The target is a phosphopantetheine-binding protein from Methylosinus, or possibly one domain of it: MADDPQEKAKLVEEIIEVIAAEGMVDRTKVTPDATIESLDLKSVDIVMILTALEEKFNVYIPMDGSLQDAKTVEALIGAIAEYVMKEREKQ

The starting binder is an antibody Fv: VH: QVQLQQSGPELVRPGASVKMSCKASGYTFTDYNMHWVKQRPGQALEWIGMINPKSGGTTLNQKFRGKATLNVDKSSNTAYMQLSSLTSEDSAVYYCARMRLKHNYWGQGTTLTVSS VL: DIQMTQSPASLSASVGETVTITCRASENIKWRVTWYQQKQGKSPQLLVYNILFLKEGVPSRFSGSGSGTQFSLKINSLQPEDFGGYFCQHADEDTATFGGGTKLEVK

This is the structural model for those sequences.
Amino acid sequence: MADDPQEKAKLVEEIIEVIAAEGMVDRTKVTPDATIESLDLKSVDIVMILTALEEKFNVYIPMDGSLQDAKTVEALIGAIAEYVMKEREKQ
Amino acid sequence: QVQLQQSGPELVRPGASVKMSCKASGYTFTDYNMHWVKQRPGQALEWIGMINPKSGGTTLNQKFRGKATLNVDKSSNTAYMQLSSLTSEDSAVYYCARMRLKHNYWGQGTTLTVSS
Amino acid sequence: DIQMTQSPASLSASVGETVTITCRASENIKWRVTWYQQKQGKSPQLLVYNILFLKEGVPSRFSGSGSGTQFSLKINSLQPEDFGGYFCQHADEDTATFGGGTKLEVK
């Protein structure tokens, strides 16, 4: 239950959709090797994206750890998805 | 509608203790931390601490250790703060607040006057 | 512990002017900066959360910005109802710190 690959895949898809919408990025450009720089995402875009994710998933995203260290969009998405799944287990 | 209804004004003597309340309505009380904030007349807001209503766990500003004690009663959706060993420096308005992102709501404040 | 140093402490301005209030954090913070308005005798009211998001109902003449250690609240074209107190805040999951406040007064 806590490690459901189908749930993670759904979260990843939802997160990508938020990144594209809030970052004003063509969804097709959100590829595994994309970076914050290659998508031309500024600090304001990151704040917009993360805030929208918090509202969508009703979570409080911490400012440390894997989020701070992510270099690729895939790593960032993975870290957010894992955090959301972890928060859902507490409920 | 979210409401935080605080108890009425208190007039107490130095050295006494006081317990004030903050009754929450319009949301699931245990889902959000409750914060307490002090404001002396004309002064800045000063964070006292918070309590997690689900676990009862607290974090206090170091300045208020030994001064403030935070509690909740889940059955009545009410948060409490006790202030001990009162002095004139404790005369202030005290707010309870829910401070999570856009879900930021404040009580109306409880005025404490410590009369020497 | 992160300290928030707010400036100016007091500001005089006329209706129609544009003003900026700043907060400086003691270390880099990513996004958890909140701005409140407080009218005399009232509890604080949320204006901006996460640096730049306006609470529903807040007029668009208010805007927040900043990154790193420097954060600002800008009020374009001041209205009579905008005079009062303003506070910045940084918070994490279980702590909060307020700036010293700014008293915005009519010139």

The site combines helical residues, including hydrophobic V44, V47, M48 and L50, polar T51 and acidic E54 and E55, with loop residues N58 to I61 and M63. Binder residues are marked VH or VL and numbered sequentially along each chain; unmarked residues belong to the target. All structures and outcomes here are computed, and none has been checked by experiment.

What does VL R32T do? In CDR-L1, this arginine forms a salt bridge with E54, packs against Y60, and hydrogen-bonds to Y60 and the I61 backbone.

Result: Predicted affinity falls sharply, and the candidate cannot be placed reliably on the target. Threonine is probably too short to reach these partners, and it has no charge to offer E54.

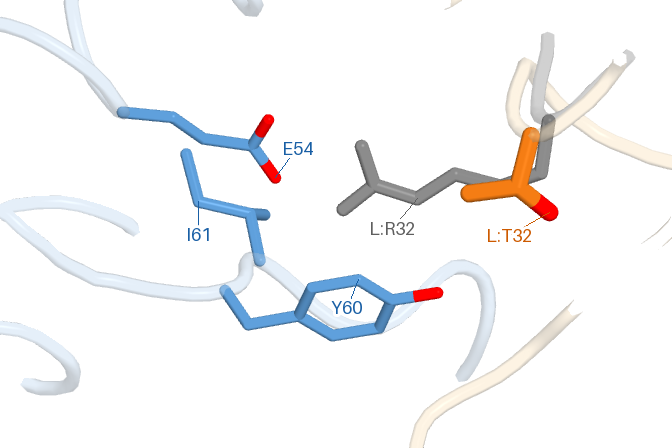
VL R32T, overlaid on the earlier design's pose, shows the old side chain in gray, the new in orange and target E54, Y60 and I61 in blue. These views use one predicted model apiece and draw its polar contacts as dashes; the discussion ignores those that don't recur across predictions.

How does VL R32N fare, with an amide replacing the same link to E54, Y60 and I61?

Result: The mutation is predicted to be severely damaging, again with no trustworthy pose. Hydrogen-bonding ability alone seems a poor substitute for arginine's length and charge.

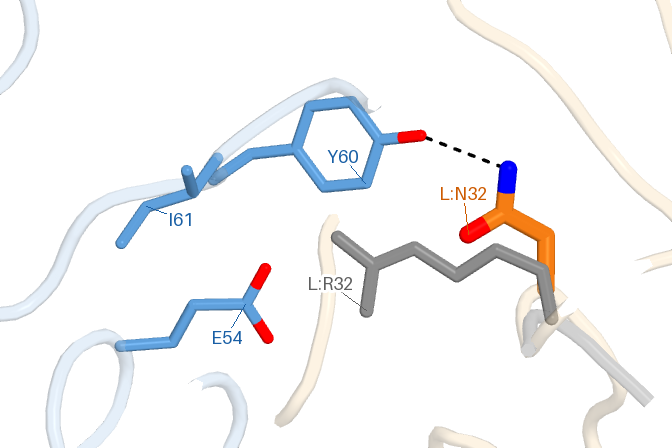
VL R32N is shown with target E54, Y60 and I61.

What about VL K30F with VL L52Y? The CDR-L1 lysine lies against M63, and the CDR-L2 leucine against V44 and V47.

Result: The pair comes out ahead in the prediction and becomes the running best. Both rings keep their predecessors' partners and plausibly cover these hydrophobic residues more fully, though neither can be credited separately.

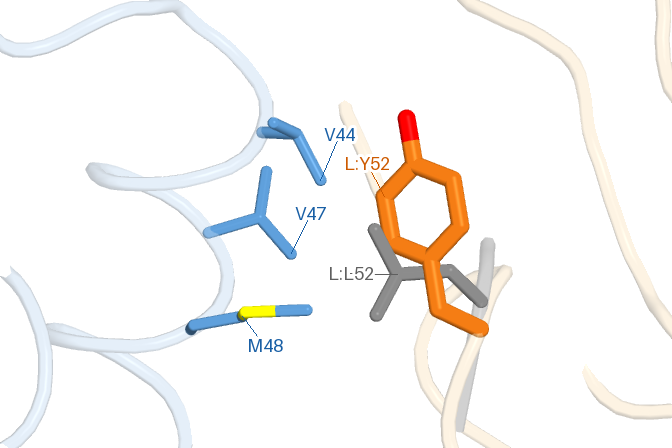
VL L52Y is shown with target V44, V47 and M48.

What follows from VH Y32H with VL F30G? The CDR-H1 tyrosine hydrogen-bonds to N58, while the phenylalanine rests on M63.

Result: Predicted affinity is lower. Neither replacement holds a steady contact, and either loss could be responsible, despite added packing by VH R100 and VL W31.

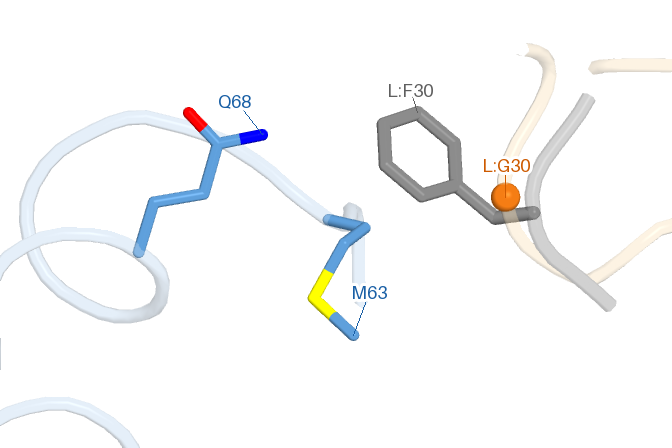
VL F30G is shown with target M63 and Q68.

How do VL Y52W and VL A91N compare with the running best? The tyrosine covers V44 and V47, and the CDR-L3 alanine only grazes Y60.

Result: This candidate comes out behind in the prediction. Tryptophan meets the same valines and asparagine still only brushes Y60, so the contacts leave the decline unexplained.

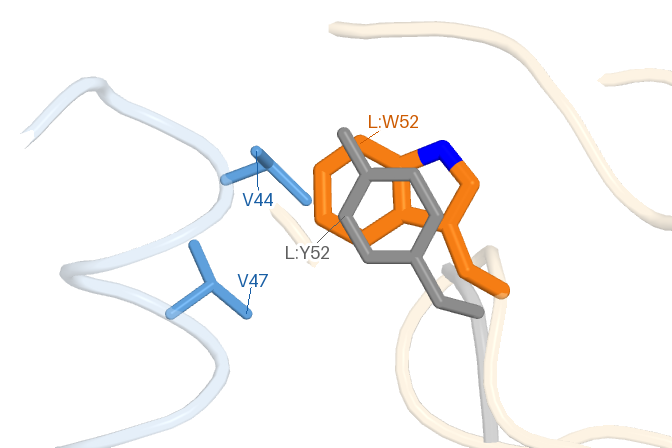
VL Y52W is shown with target V44 and V47.

What happens with VL F53I, where the CDR-L2 ring sits against M48 and T51?

Result: Predicted affinity rises, and the mutation joins the running best. Isoleucine keeps both partners, and its smaller size may let the antibody settle differently. VH R100 and VH L101 gain packing on Y60 and VH K102 forms a salt bridge with E55, while VL Y49 loses its hydrogen bond to E55.

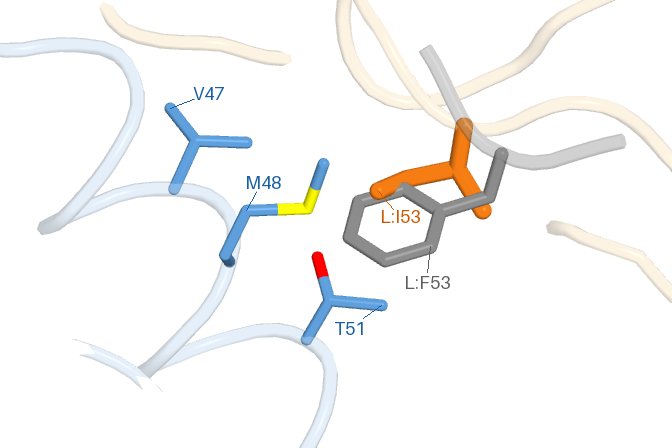
VL F53I is shown with target V47, M48 and T51.

What do VL W31F and VL V33I do together in CDR-L1? The tryptophan spans V47, L50, E54, I61 and M63; the valine has no lasting target contact.

Result: The pair is predicted to be advantageous and is carried forward. Phenylalanine keeps V47, L50 and M63, and isoleucine stays off the target. CDR-H3 gives up its Y60 packing and the VH K102 salt bridge, but VH R100 now hydrogen-bonds to the E54 and V59 backbones and VH L101 packs on E54. The smaller ring may make room for this, although the two mutations are not tested apart.

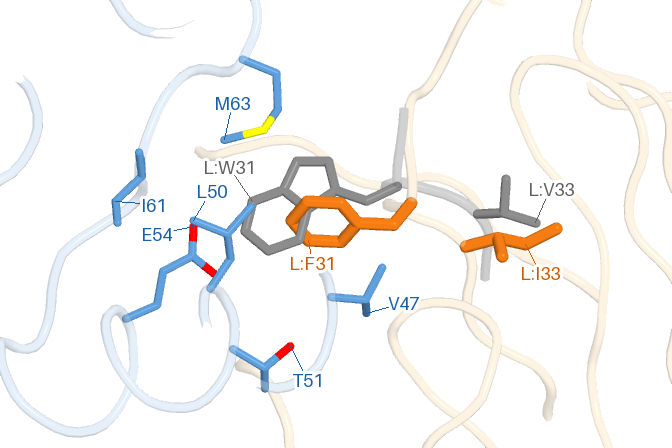
VL W31F and VL V33I are shown with target V47, L50, T51, E54, I61 and M63.

What is the effect of VL Y49R, at a framework tyrosine that now only skims T51?

Result: It is predicted to be tolerated, with about the same affinity, and is not kept. Arginine forms a salt bridge with E55, but VH H103 loses its hydrogen bond there, and VH R100 shifts from the E54 and V59 backbones to N58 and Y60. The gains and losses appear to cancel.

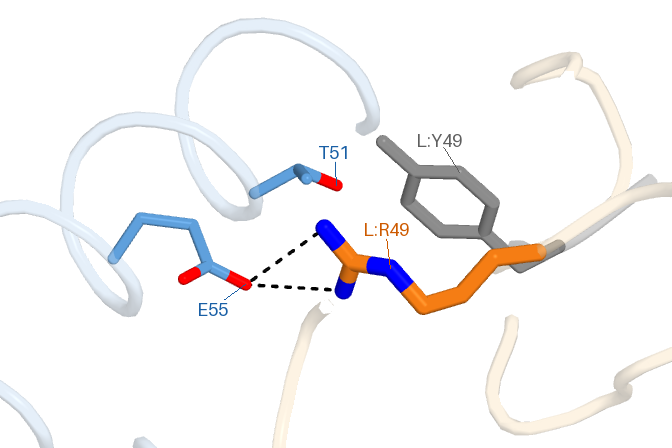
VL Y49R is shown with target T51 and E55.

How does VH L101N fare alongside VL R32T? The CDR-H3 leucine packs on E54 and E55, and the arginine engages E54, Y60 and the I61 backbone.

Result: Predicted affinity is much lower. Asparagine hydrogen-bonds to E54, but threonine manages only a faint touch on M63. Given the earlier outcome of VL R32T alone, losing the arginine is probably enough to explain this.

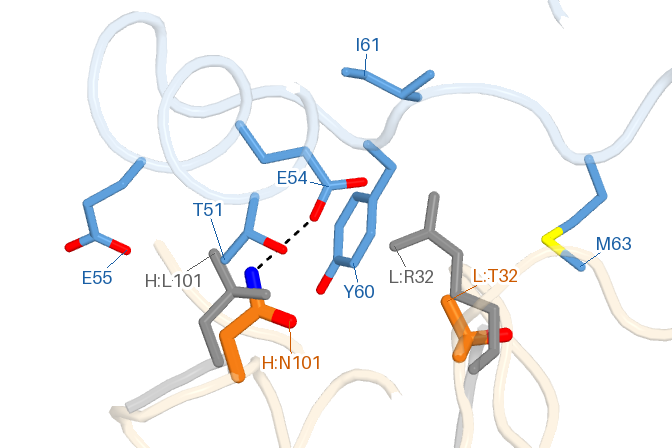
VL R32T and VH L101N are shown with target T51, E54, E55, Y60, I61 and M63.

What does VL F30G do by itself, removing the ring that lies on M63?

Result: Predicted affinity falls. Glycine makes no steady contact, and VH R100 and VH H103 each lose a hydrogen bond, although VL Y49 picks up T51 and E55. The ring may both cover M63 and steady the wider pose.

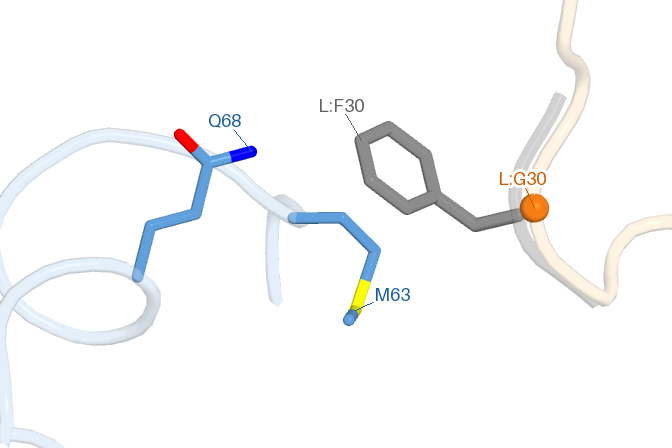
VL F30G is shown with target M63 and Q68.

What about VH R100T with VL Y52D? The arginine bonds to the E54 and V59 backbones and forms a salt bridge with E55; the tyrosine covers V44 and V47.

Result: The candidate comes out far behind in the prediction, without a dependable pose. Removing a positive charge beside the glutamates and putting a negative one beside the valines could each be costly.

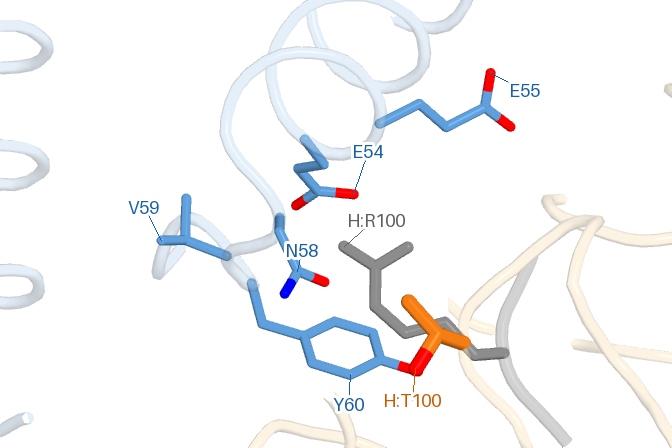
VH R100T is shown with target E54, E55, N58, V59 and Y60.

What follows from VH K102N with VL F30D? The CDR-H3 lysine scarcely reaches E55, and the phenylalanine packs on M63.

Result: The pair is predicted to be damaging. Asparagine grazes T51 and E55, aspartate still meets M63, and VH R100 loses its backbone bonds. A carboxylate likely suits methionine poorly, though the lost positive charge may also matter.

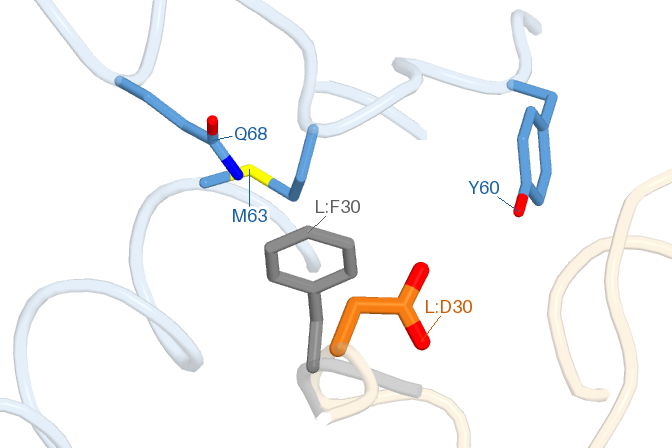
VL F30D is shown with target Y60, M63 and Q68.

How do VL F31L and VL Y52W fare? The phenylalanine touches V47, L50 and M63, and the tyrosine V44 and V47.

Result: Predicted affinity falls steeply. Leucine loses M63, tryptophan adds M48, and VH R100 trades its backbone bonds for a bond to N58. Leucine may underfill its patch, but this tryptophan also appeared in an earlier losing pair, so the cause is uncertain.

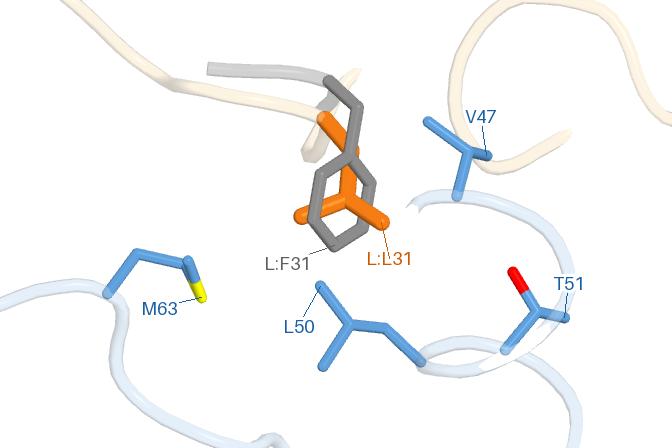
VL F31L is shown with target V47, L50, T51 and M63.

What happens when VL F30G accompanies VL R32K? The ring contacts M63, and the arginine holds E54, Y60 and the I61 backbone.

Result: Predicted affinity is lower. Lysine preserves all three interactions, while glycine hardly meets M63. VL F30G alone gives a similar decline, which suggests that a long, positive lysine can do much of the arginine's work.

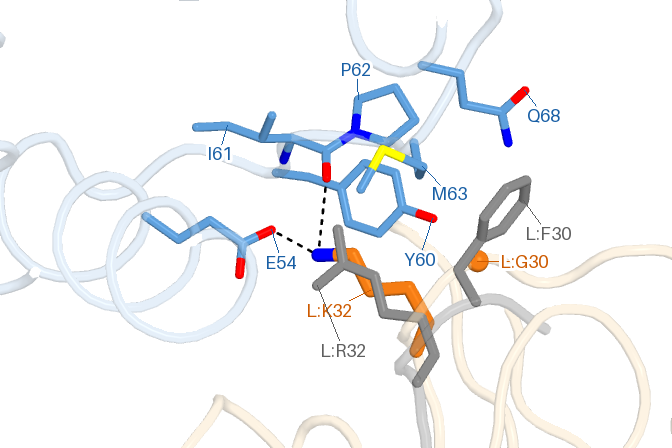
VL R32K and VL F30G are shown with target E54, Y60, I61, P62, M63 and Q68.

What does VL F30I do, putting a branched side chain where the ring meets M63?

Result: It is predicted to be strongly damaging. Isoleucine still packs on M63, but CDR-H3 rearranges: VH R100 loses its backbone bonds, while Y60 packing and the VH K102 salt bridge return. Shape seems to matter beyond hydrophobicity, though the contacts do not explain why isoleucine fares worse than glycine.

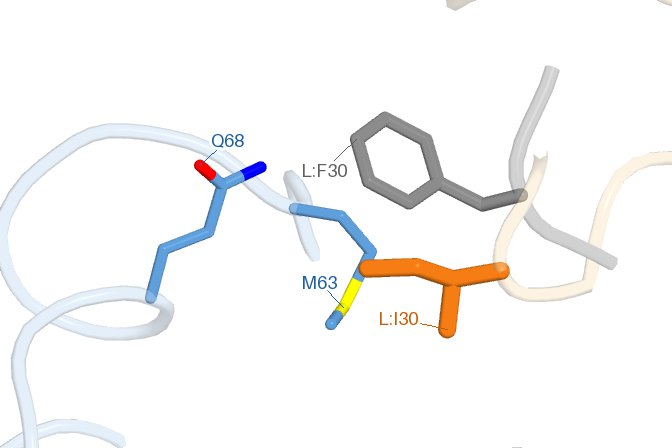
VL F30I is shown with target M63 and Q68.

What about VL Y52F with VL D92S? The tyrosine lies over V44 and V47, and the CDR-L3 aspartate against Y60.

Result: Predicted affinity is essentially unchanged, and the running best stays. Phenylalanine keeps both valines and adds M48, while serine only brushes Y60. The tyrosine hydroxyl looks dispensable, unless the two effects offset each other.

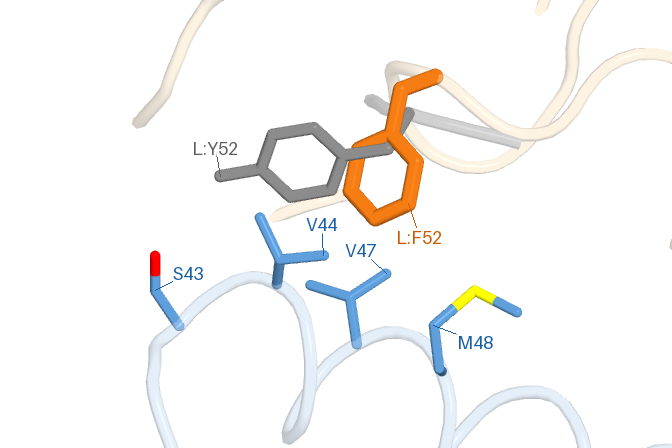
VL Y52F is shown with target S43, V44, V47 and M48.

How does VH R100V fare with VH K102Y? The arginine binds E55 and the E54 and V59 backbones, whereas the lysine is only marginally in contact with E55.

Result: The candidate comes out behind in the prediction. Tyrosine packs on E54 and E55 and bonds to their backbones, but valine has no steady contact, and VH L101 and VH H103 lose their hold on E55. The tyrosine probably cannot make up for these losses and two fewer positive charges.

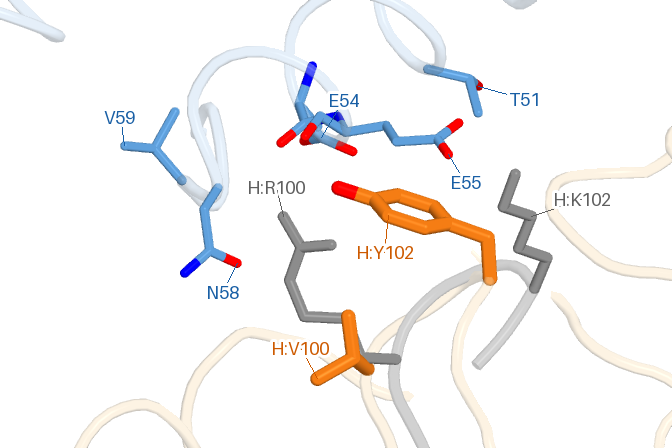
VH K102Y and VH R100V are shown with target T51, E54, E55, N58 and V59.

The best design overall carries VL K30F, W31F, V33I, L52Y and F53I, with VH unchanged. Its interface is modelled confidently, and its predicted affinity is much higher than at the start: VH: QVQLQQSGPELVRPGASVKMSCKASGYTFTDYNMHWVKQRPGQALEWIGMINPKSGGTTLNQKFRGKATLNVDKSSNTAYMQLSSLTSEDSAVYYCARMRLKHNYWGQGTTLTVSS VL: DIQMTQSPASLSASVGETVTITCRASENIFFRITWYQQKQGKSPQLLVYNIYILKEGVPSRFSGSGSGTQFSLKINSLQPEDFGGYFCQHADEDTATFGGGTKLEVK

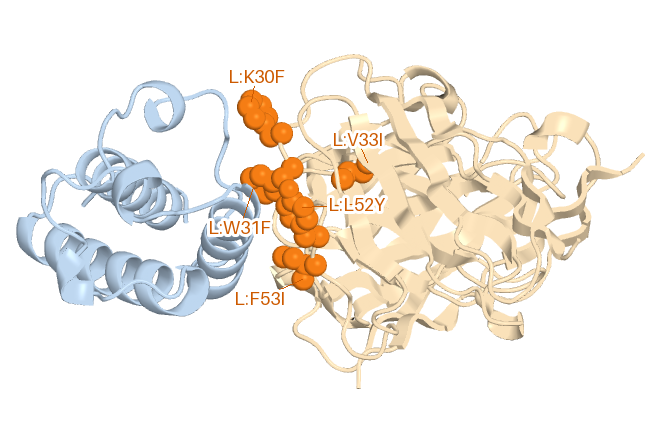
The final complex shows the target in pale blue, the binder in pale orange and the side chains that differ from the start as orange spheres.

For this target, the predictions favor a well-fitted hydrophobic surface beside a positively charged one. They favor phenylalanine at VL 30 against M63 and at VL 31 over V47, L50 and M63, tyrosine or perhaps phenylalanine at VL 52 over V44 and V47, and isoleucine at VL 53 against M48 and T51.

On the acidic side, they favor a long, positive side chain at VL 32, where arginine links E54, Y60 and the I61 backbone. VH R100 also looks worth keeping for E55 and the nearby backbone, although it is only ever mutated in pairs. VH L101, VH H103 and VL N50 support the contacts with E54, E55 and T51, while VL D92 and VL E93 rest on Y60.

The predictions argue against short neutral residues at VL 32 and glycine or isoleucine at VL 30. More tentatively, they disfavor acids facing the hydrophobic patch, leucine at VL 31 and tryptophan at VL 52. An extra salt bridge to E55 brings no predicted gain when it displaces existing bonds.